# A helical minibinder against a protein adenylyltransferase, one mutation at a time

Let's begin with the surface our binder covers. The target is a protein adenylyltransferase, and here it presents a helix carrying both hydrophobic and acidic side chains, a neighboring strand, a second short helix, and the loops around them.

Here is the target sequence: MTKDEVIEVLRNELPYLKFNYGVKKIAIFGSLARGTEREESDIDLLIEFEKPIGLKFIDFADYIEKLLDRKIDILTPEGVKAIRIKQVAEDIREGMVYV

And here is our starting minibinder, 77 residues long: GLSLAQKKIKKIIQDTAADFRKNLDLPEKDVRALDEIEVKADNLQTDQDILDILDIFFKYFSFKQIKPLFREVKALM

Computed backbone of the complex, before any changes:
Amino acid sequence: MTKDEVIEVLRNELPYLKFNYGVKKIAIFGSLARGTEREESDIDLLIEFEKPIGLKFIDFADYIEKLLDRKIDILTPEGVKAIRIKQVAEDIREGMVYV
Amino acid sequence: GLSLAQKKIKKIIQDTAADFRKNLDLPEKDVRALDEIEVKADNLQTDQDILDILDIFFKYFSFKQIKPLFREVKALM
């Protein structure tokens, strides 16, 4: 899947994800957002949830991996704030593409 | 007392926290999160306590690190 295809799939699913999983915002970042992804690379997603998702998190992650036919990695806004190297956190924020 | 499932989950949480502590490069926030997790696990009484502990893991640790924990806990609840 290309960057644009991933964005379109996630955008089309966004109402379902908001309603069923409490998703507020999704962005892509990392190699996919930069256009440097390898075919086997994980898709890096920044996801904000309205409330703690609890154990539904496993179901959500499995659903997205099945939808995209790719492994994903998920970062939250709190995870970005926890990044030790400030330039890495800024690179994520500057390069991310909201769905 | 705790149910058999709750006892297993408590042990899994404690083992996971101990395993995460082995990382010598942990940020201070992650060390404090593990401290809070261990205190809450020691005082675990309810399923809600389990969910509160998982929320701390979710907030401070990567998806790849916590996925096995969440899968194991889900299987027991």

Every structure and every effect on binding that follows is computed, and none is measured. Each variant makes one mutation in the binder, and we compare it with the best design so far, which we call the reference.

## 1. Pro27→Ser

We start with Pro27→Ser, and predicted affinity increases. In this binder loop, proline only grazes the target's Arg84. Serine rests against that arginine and hydrogen bonds to the backbone of target Ala82, something proline's side chain cannot do.

Other contacts shift too. Among them, binder Asp25 gains a salt bridge to Arg84, while binder Lys67 loses one to target Glu65. The benefit may therefore reflect both the new hydroxyl and a resettled loop. Ser27 joins the reference.

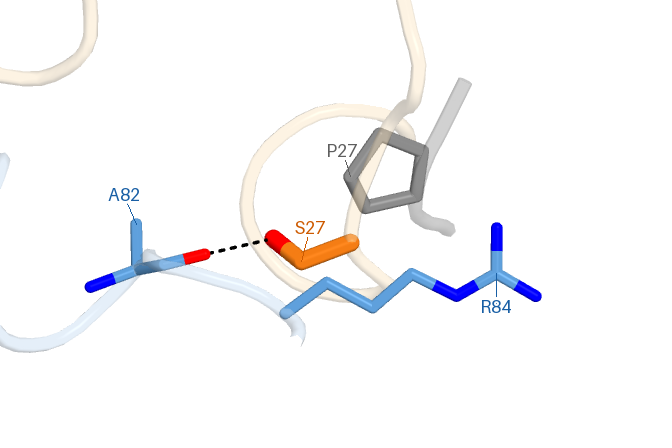
Pro27→Ser beside target Ala82 and Arg84, with the old side chain in gray, the new one in orange and target residues in blue. Each close-up shows one of several predicted models, with close polar atoms joined by dashes; the text counts only contacts that most of the models share.

## 2. Asp30→Gln

With Asp30→Gln, predicted affinity rises sharply. Yet both side chains, in the binder's second helix, hardly reach target Ala82. Farther off, binder Ser62 gains a contact with target Leu75, but the contacts don't explain so large an effect. Removing a negative charge near a rather acidic surface is one possible reason. We carry Gln30 forward.

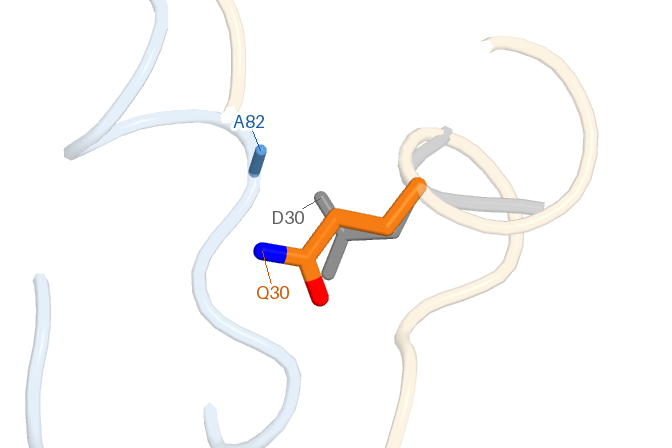
Asp30→Gln is shown with target Ala82.

## 3. Lys64→Arg

Lys64→Arg scores about level with the reference. In the binder's fourth helix, lysine lies against target Asp42 and Asp73, forming a salt bridge with Asp42. Arginine bridges to both and keeps the backbone hydrogen bond to Asp73. Apparently either positive side chain suits these acids, and the extra pairing adds little. We keep lysine.

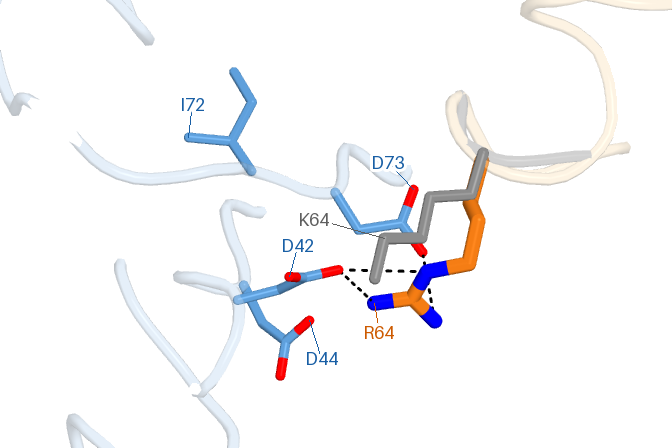
Lys64→Arg appears among target Asp42, Asp44, Ile72 and Asp73.

## 4. Lys74→Tyr

Lys74→Tyr leaves predicted affinity essentially unchanged. Near the end of the fourth helix, lysine touches target Leu55 and forms a salt bridge with target Asp59. Tyrosine leans on both and hydrogen bonds to the aspartate. This looks like an even trade of a charge pair for a hydrogen bond and some packing, and Lys74 stays.

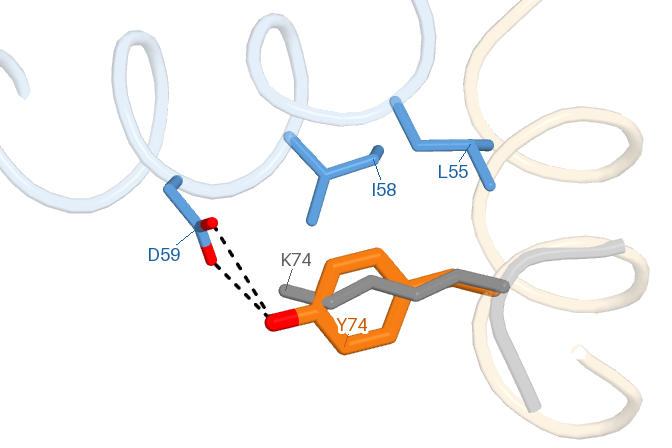
Lys74→Tyr is drawn with target Leu55, Ile58 and Asp59.

## 5. Phe63→Val

Phe63→Val ranks far worse than the reference. From the binder's fourth helix, the phenylalanine ring nestles among target Phe57, Ile58, Ala61 and Ile74, while its backbone hydrogen bonds to the target strand at Asp73 and Ile74.

Valine preserves those backbone bonds but no longer reaches Ile58 or Ala61, and neighboring binder Ser62 loses its hold on the strand. New salt bridges from binder Lys67 to target Asp62 and Glu65 don't compensate. Valine is probably too short to fill this hydrophobic pocket, so we retain phenylalanine.

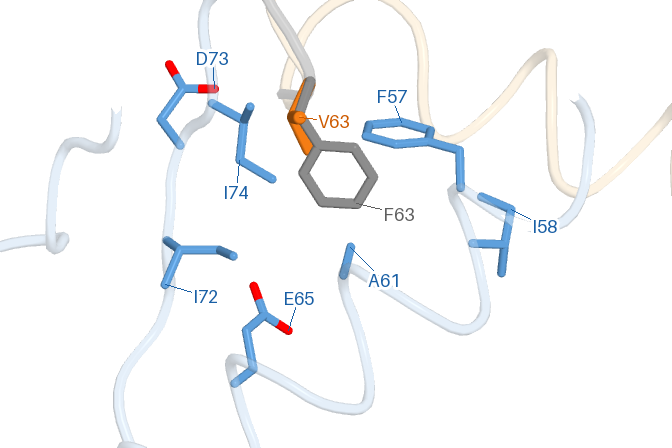
Phe63→Val is shown amid target Phe57, Ile58, Ala61, Asp73 and Ile74.

## 6. Lys29→Tyr

For Lys29→Tyr, the ranking hardly moves. Lysine, in the binder's second helix, contacts target Ala82, and tyrosine extends that contact to target Lys81. Covering a little more of this short helix brings no evident gain, and the reference stands.

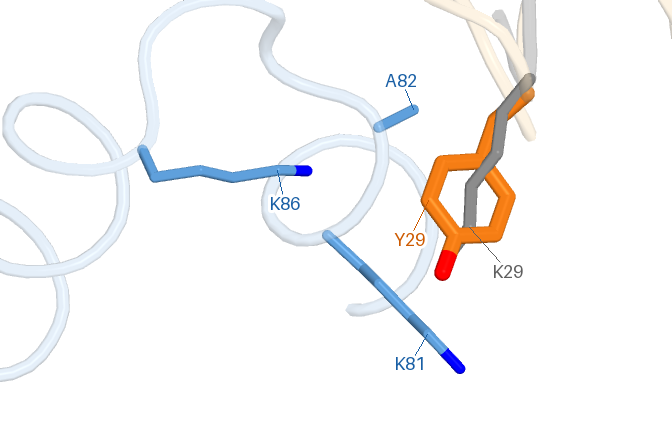
Lys29→Tyr appears with target Lys81, Ala82 and Lys86.

## 7. Asp25→Thr

Predicted affinity holds steady with Asp25→Thr. Both residues lie against target Arg84 from the binder loop. The salt bridge we saw earlier is absent from the current reference model, which suggests a loose pairing and may explain why the charge is dispensable. Asp25 remains.

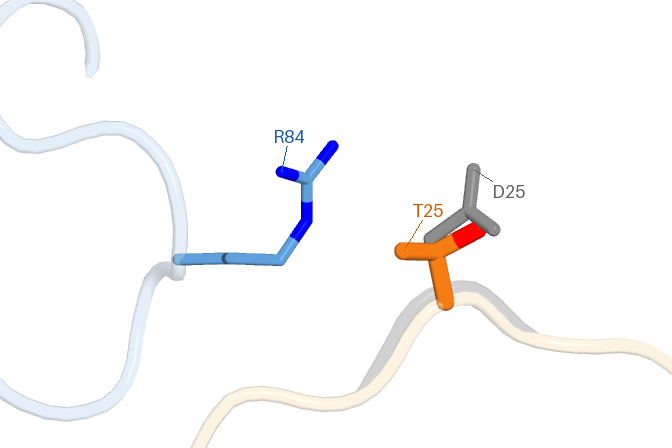
Asp25→Thr is drawn next to target Arg84.

## 8. Lys59→Arg

Next, Lys59→Arg ranks about the same as the reference. This residue in the binder's third helix uses its backbone to hydrogen bond with target Thr76 and Gly79. Arginine keeps those bonds while giving up lysine's contact with target Glu78, so the backbone may matter more here than that side-chain contact. We stay with lysine.

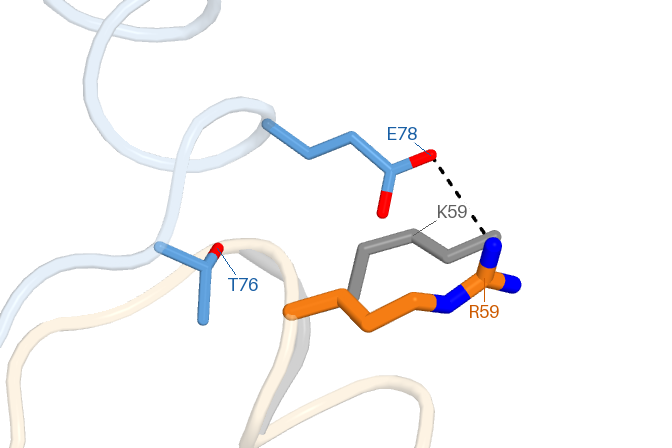
Lys59→Arg is shown alongside target Thr76 and Glu78.

## 9. Lys64→Asp

With Lys64→Asp, predicted affinity falls. The backbone hydrogen bond to target Asp73 survives, but the salt bridge to target Asp42 is gone, and a negative charge now sits close to both acids. Set this beside the arginine variant: a change of shape is tolerated, while a reversal of charge is costly. Lost attraction and added repulsion are the likely causes, and Lys64 stays.

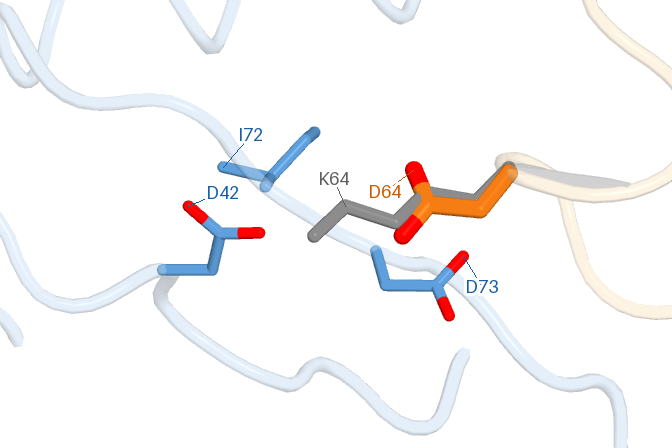
Lys64→Asp appears beside target Asp42, Ile72 and Asp73.

## 10. Phe63→Arg

Phe63→Arg scores below the reference. Arginine is long enough to touch target Phe57, Ala61 and Ile74, and it adds a salt bridge to Glu65 and a hydrogen bond to the backbone of Ile72. Contact with target Ile58 disappears, as does that between binder Phe58 and target Ile53.

Why don't the polar bonds pay? Plausibly, drawing a charged group out of water into hydrophobic surroundings costs more than they return. Arginine's reach may explain why it suffers less than valine. We keep Phe63.

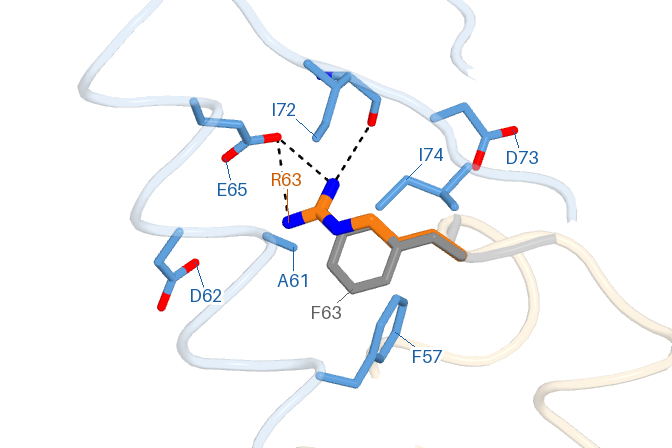
Phe63→Arg is drawn among target Phe57, Ala61, Glu65, Ile72 and Ile74.

## 11. Asp55→Asn

Asp55→Asn makes no appreciable difference to predicted affinity. In the binder's third helix, acid and amide alike rest on target Pro52, a contact that needs no charge. Binder Phe58 again loses touch with target Ile53, here without apparent cost. The reference is unchanged.

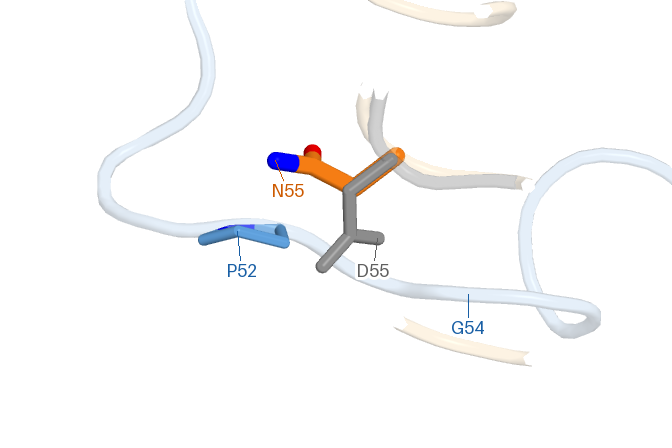
Asp55→Asn is shown with target Pro52 and Gly54.

## 12. Phe58→Ile

Phe58→Ile ranks far better than the reference. Phenylalanine, on the binder's third helix, touches target Phe49, Ile53, Phe57 and Thr76, whereas isoleucine touches only Phe57. But look at the rest of the interface. Binder Asp55 now hydrogen bonds to the backbone of target Ile53 and Gly54, and binder Lys29 reaches target Lys81.

One reading is that the bulky ring holds the helix off the target loop, and a smaller hydrophobic side chain lets it settle. Touching more residues need not mean fitting better. Ile58 joins Ser27 and Gln30 in the reference.

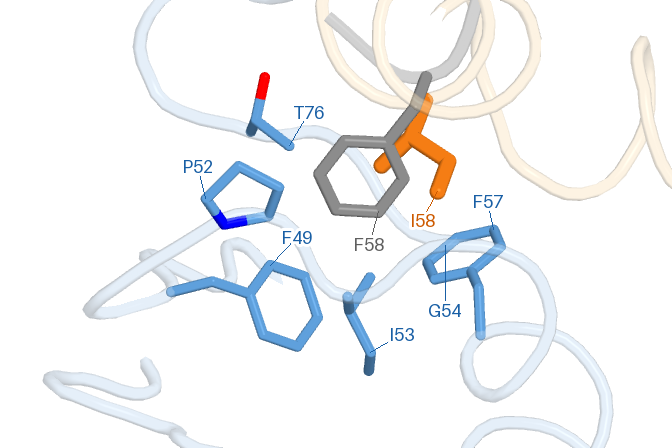
Phe58→Ile appears with target Phe49, Pro52, Ile53, Gly54, Phe57 and Thr76.

## 13. Arg71→Leu

Against this new reference, Arg71→Leu scores about even. Arginine, in the binder's fourth helix, lies on target Ile58 and pairs with target Asp62. Leucine keeps only the hydrophobic contact, and the salt bridge from binder Asp25 to target Arg84, present again in this reference, also goes. Neither charge pair seems essential, but we have no gain to carry forward.

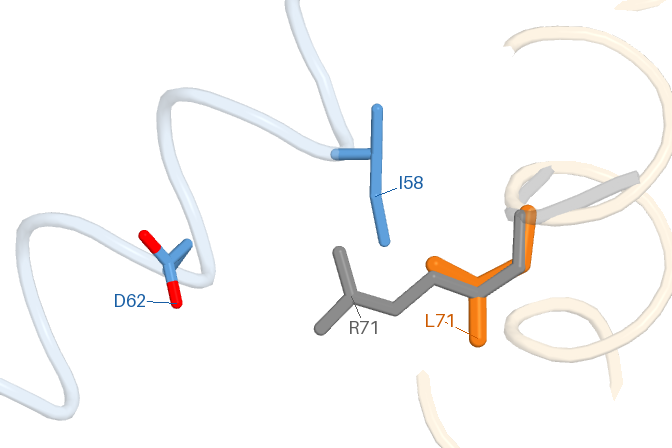
Arg71→Leu is drawn beside target Ile58 and Asp62.

## 14. Leu51→Lys

Predicted affinity stays much the same with Leu51→Lys. Leucine, in the binder's third helix, meets target Leu55, while lysine merely brushes target Gly54. Several other binder residues also cover Leu55, which may make this contact expendable. We keep leucine.

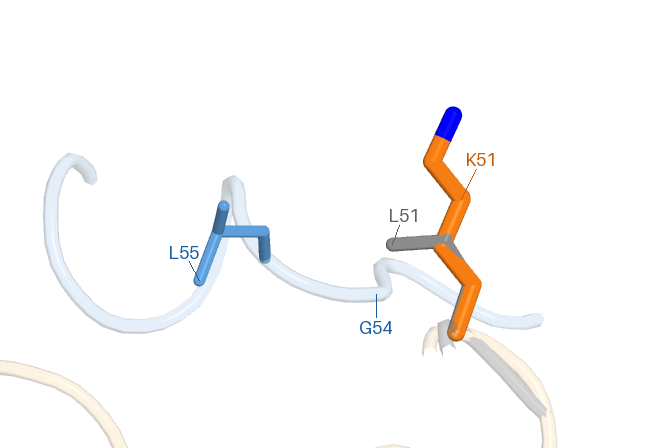
Leu51→Lys is shown near target Gly54 and Leu55.

## 15. Phe63→Leu

Phe63→Leu ranks on a par with the reference. Leucine loses contact with target Ile58 but still reaches Phe57, Ala61, Ile72 and Ile74, with the backbone bonds to the strand intact. Nearby, binder Ser62 loses its hydrogen bond to target Asp73, while binder Lys67 moves away from the like charge of target Lys71 and engages target Ile58 and Glu65.

Taken together, the variants here suggest that the pocket needs reach and hydrophobicity more than an aromatic ring. Valine lacks the length, arginine brings a charge, and leucine avoids both problems. Phe63 remains in the reference.

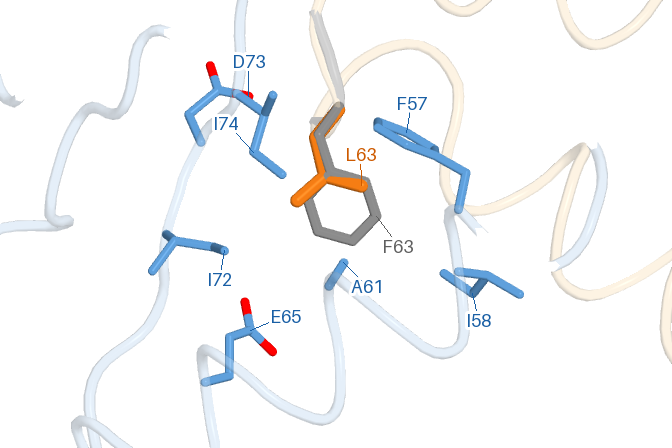
Phe63→Leu appears amid target Phe57, Ile58, Ala61, Ile72, Asp73 and Ile74.

## 16. Lys29→Trp

With Lys29→Trp, predicted affinity is about where it was. Tryptophan contacts target Lys81 and Ala82, just as lysine now does. As with tyrosine, a large ring seems to find nothing more to grip here, and we don't adopt it.

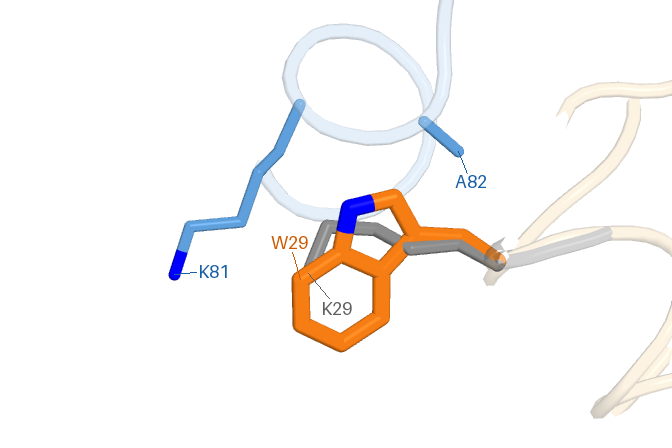
Lys29→Trp is drawn with target Lys81 and Ala82.

## 17. Asp55→Asn

Asp55→Asn, now made with isoleucine at binder position 58, again scores level with the reference. This time aspartate hydrogen bonds to the backbone of target Ile53 and Gly54 as well as touching Pro52. Asparagine preserves all of this, suggesting that the position needs no charge to make those bonds. Asp55 stays.

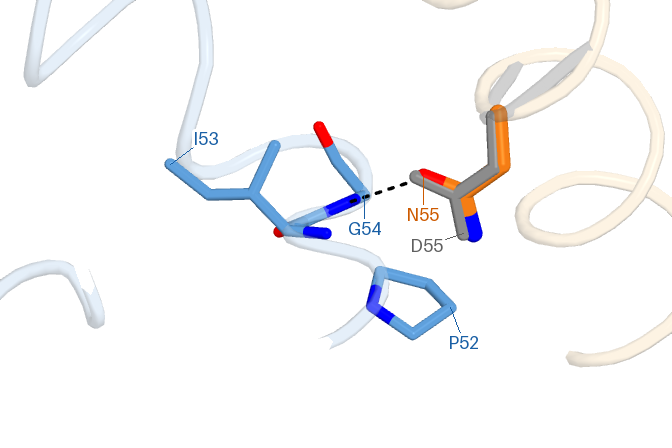
Asp55→Asn is shown beside target Pro52, Ile53 and Gly54.

## What this target wants from a binder

The best design of the series carries Pro27→Ser + Asp30→Gln + Phe58→Ile. It ranks far better than the start, and its interface is predicted with confidence.

Here is its sequence: GLSLAQKKIKKIIQDTAADFRKNLDLSEKQVRALDEIEVKADNLQTDQDILDILDIFIKYFSFKQIKPLFREVKALM

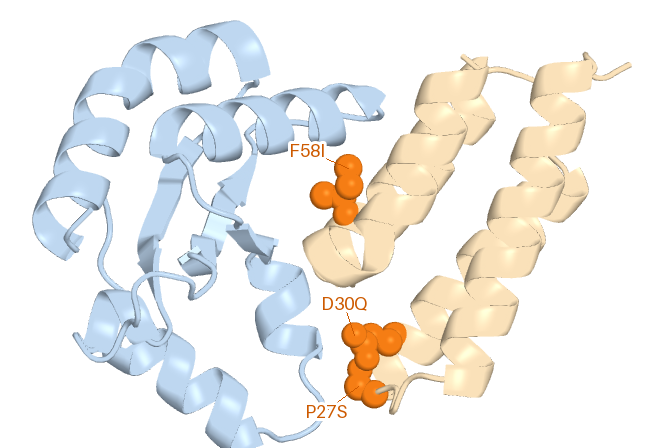
The whole final complex is shown with the target in pale blue, the binder in pale orange and the side chains that differ from the start as orange spheres.

The predictions favor a hydrophobic center with carefully sized side chains. Binder position 63 wants phenylalanine or leucine, reaching into the pocket formed by target Phe57, Ala61 and Ile74. Binder position 58 does much better with isoleucine than with phenylalanine. Binder Leu54, Ile66, Phe70, Val73 and Met77 complete the cover over target Leu55, Phe57 and Ile58, although no variant tests them.

Around that center, the models favor lysine or arginine at binder position 64, facing target Asp42 and Asp73. They prefer serine to proline at 27, where it bonds to the target backbone, and glutamine to aspartate at 30, for reasons the contacts leave open. Binder position 55 accepts either aspartate or asparagine, and the mutations tried at 25, 29, 51, 59, 71 and 74 make little difference.

What should we avoid? The predictions argue against a short or charged side chain at binder position 63, an acid at 64, and a bulky ring at 58. They also give little reason to add salt bridges or aromatic surface for their own sake, especially at the expense of the hydrophobic fit.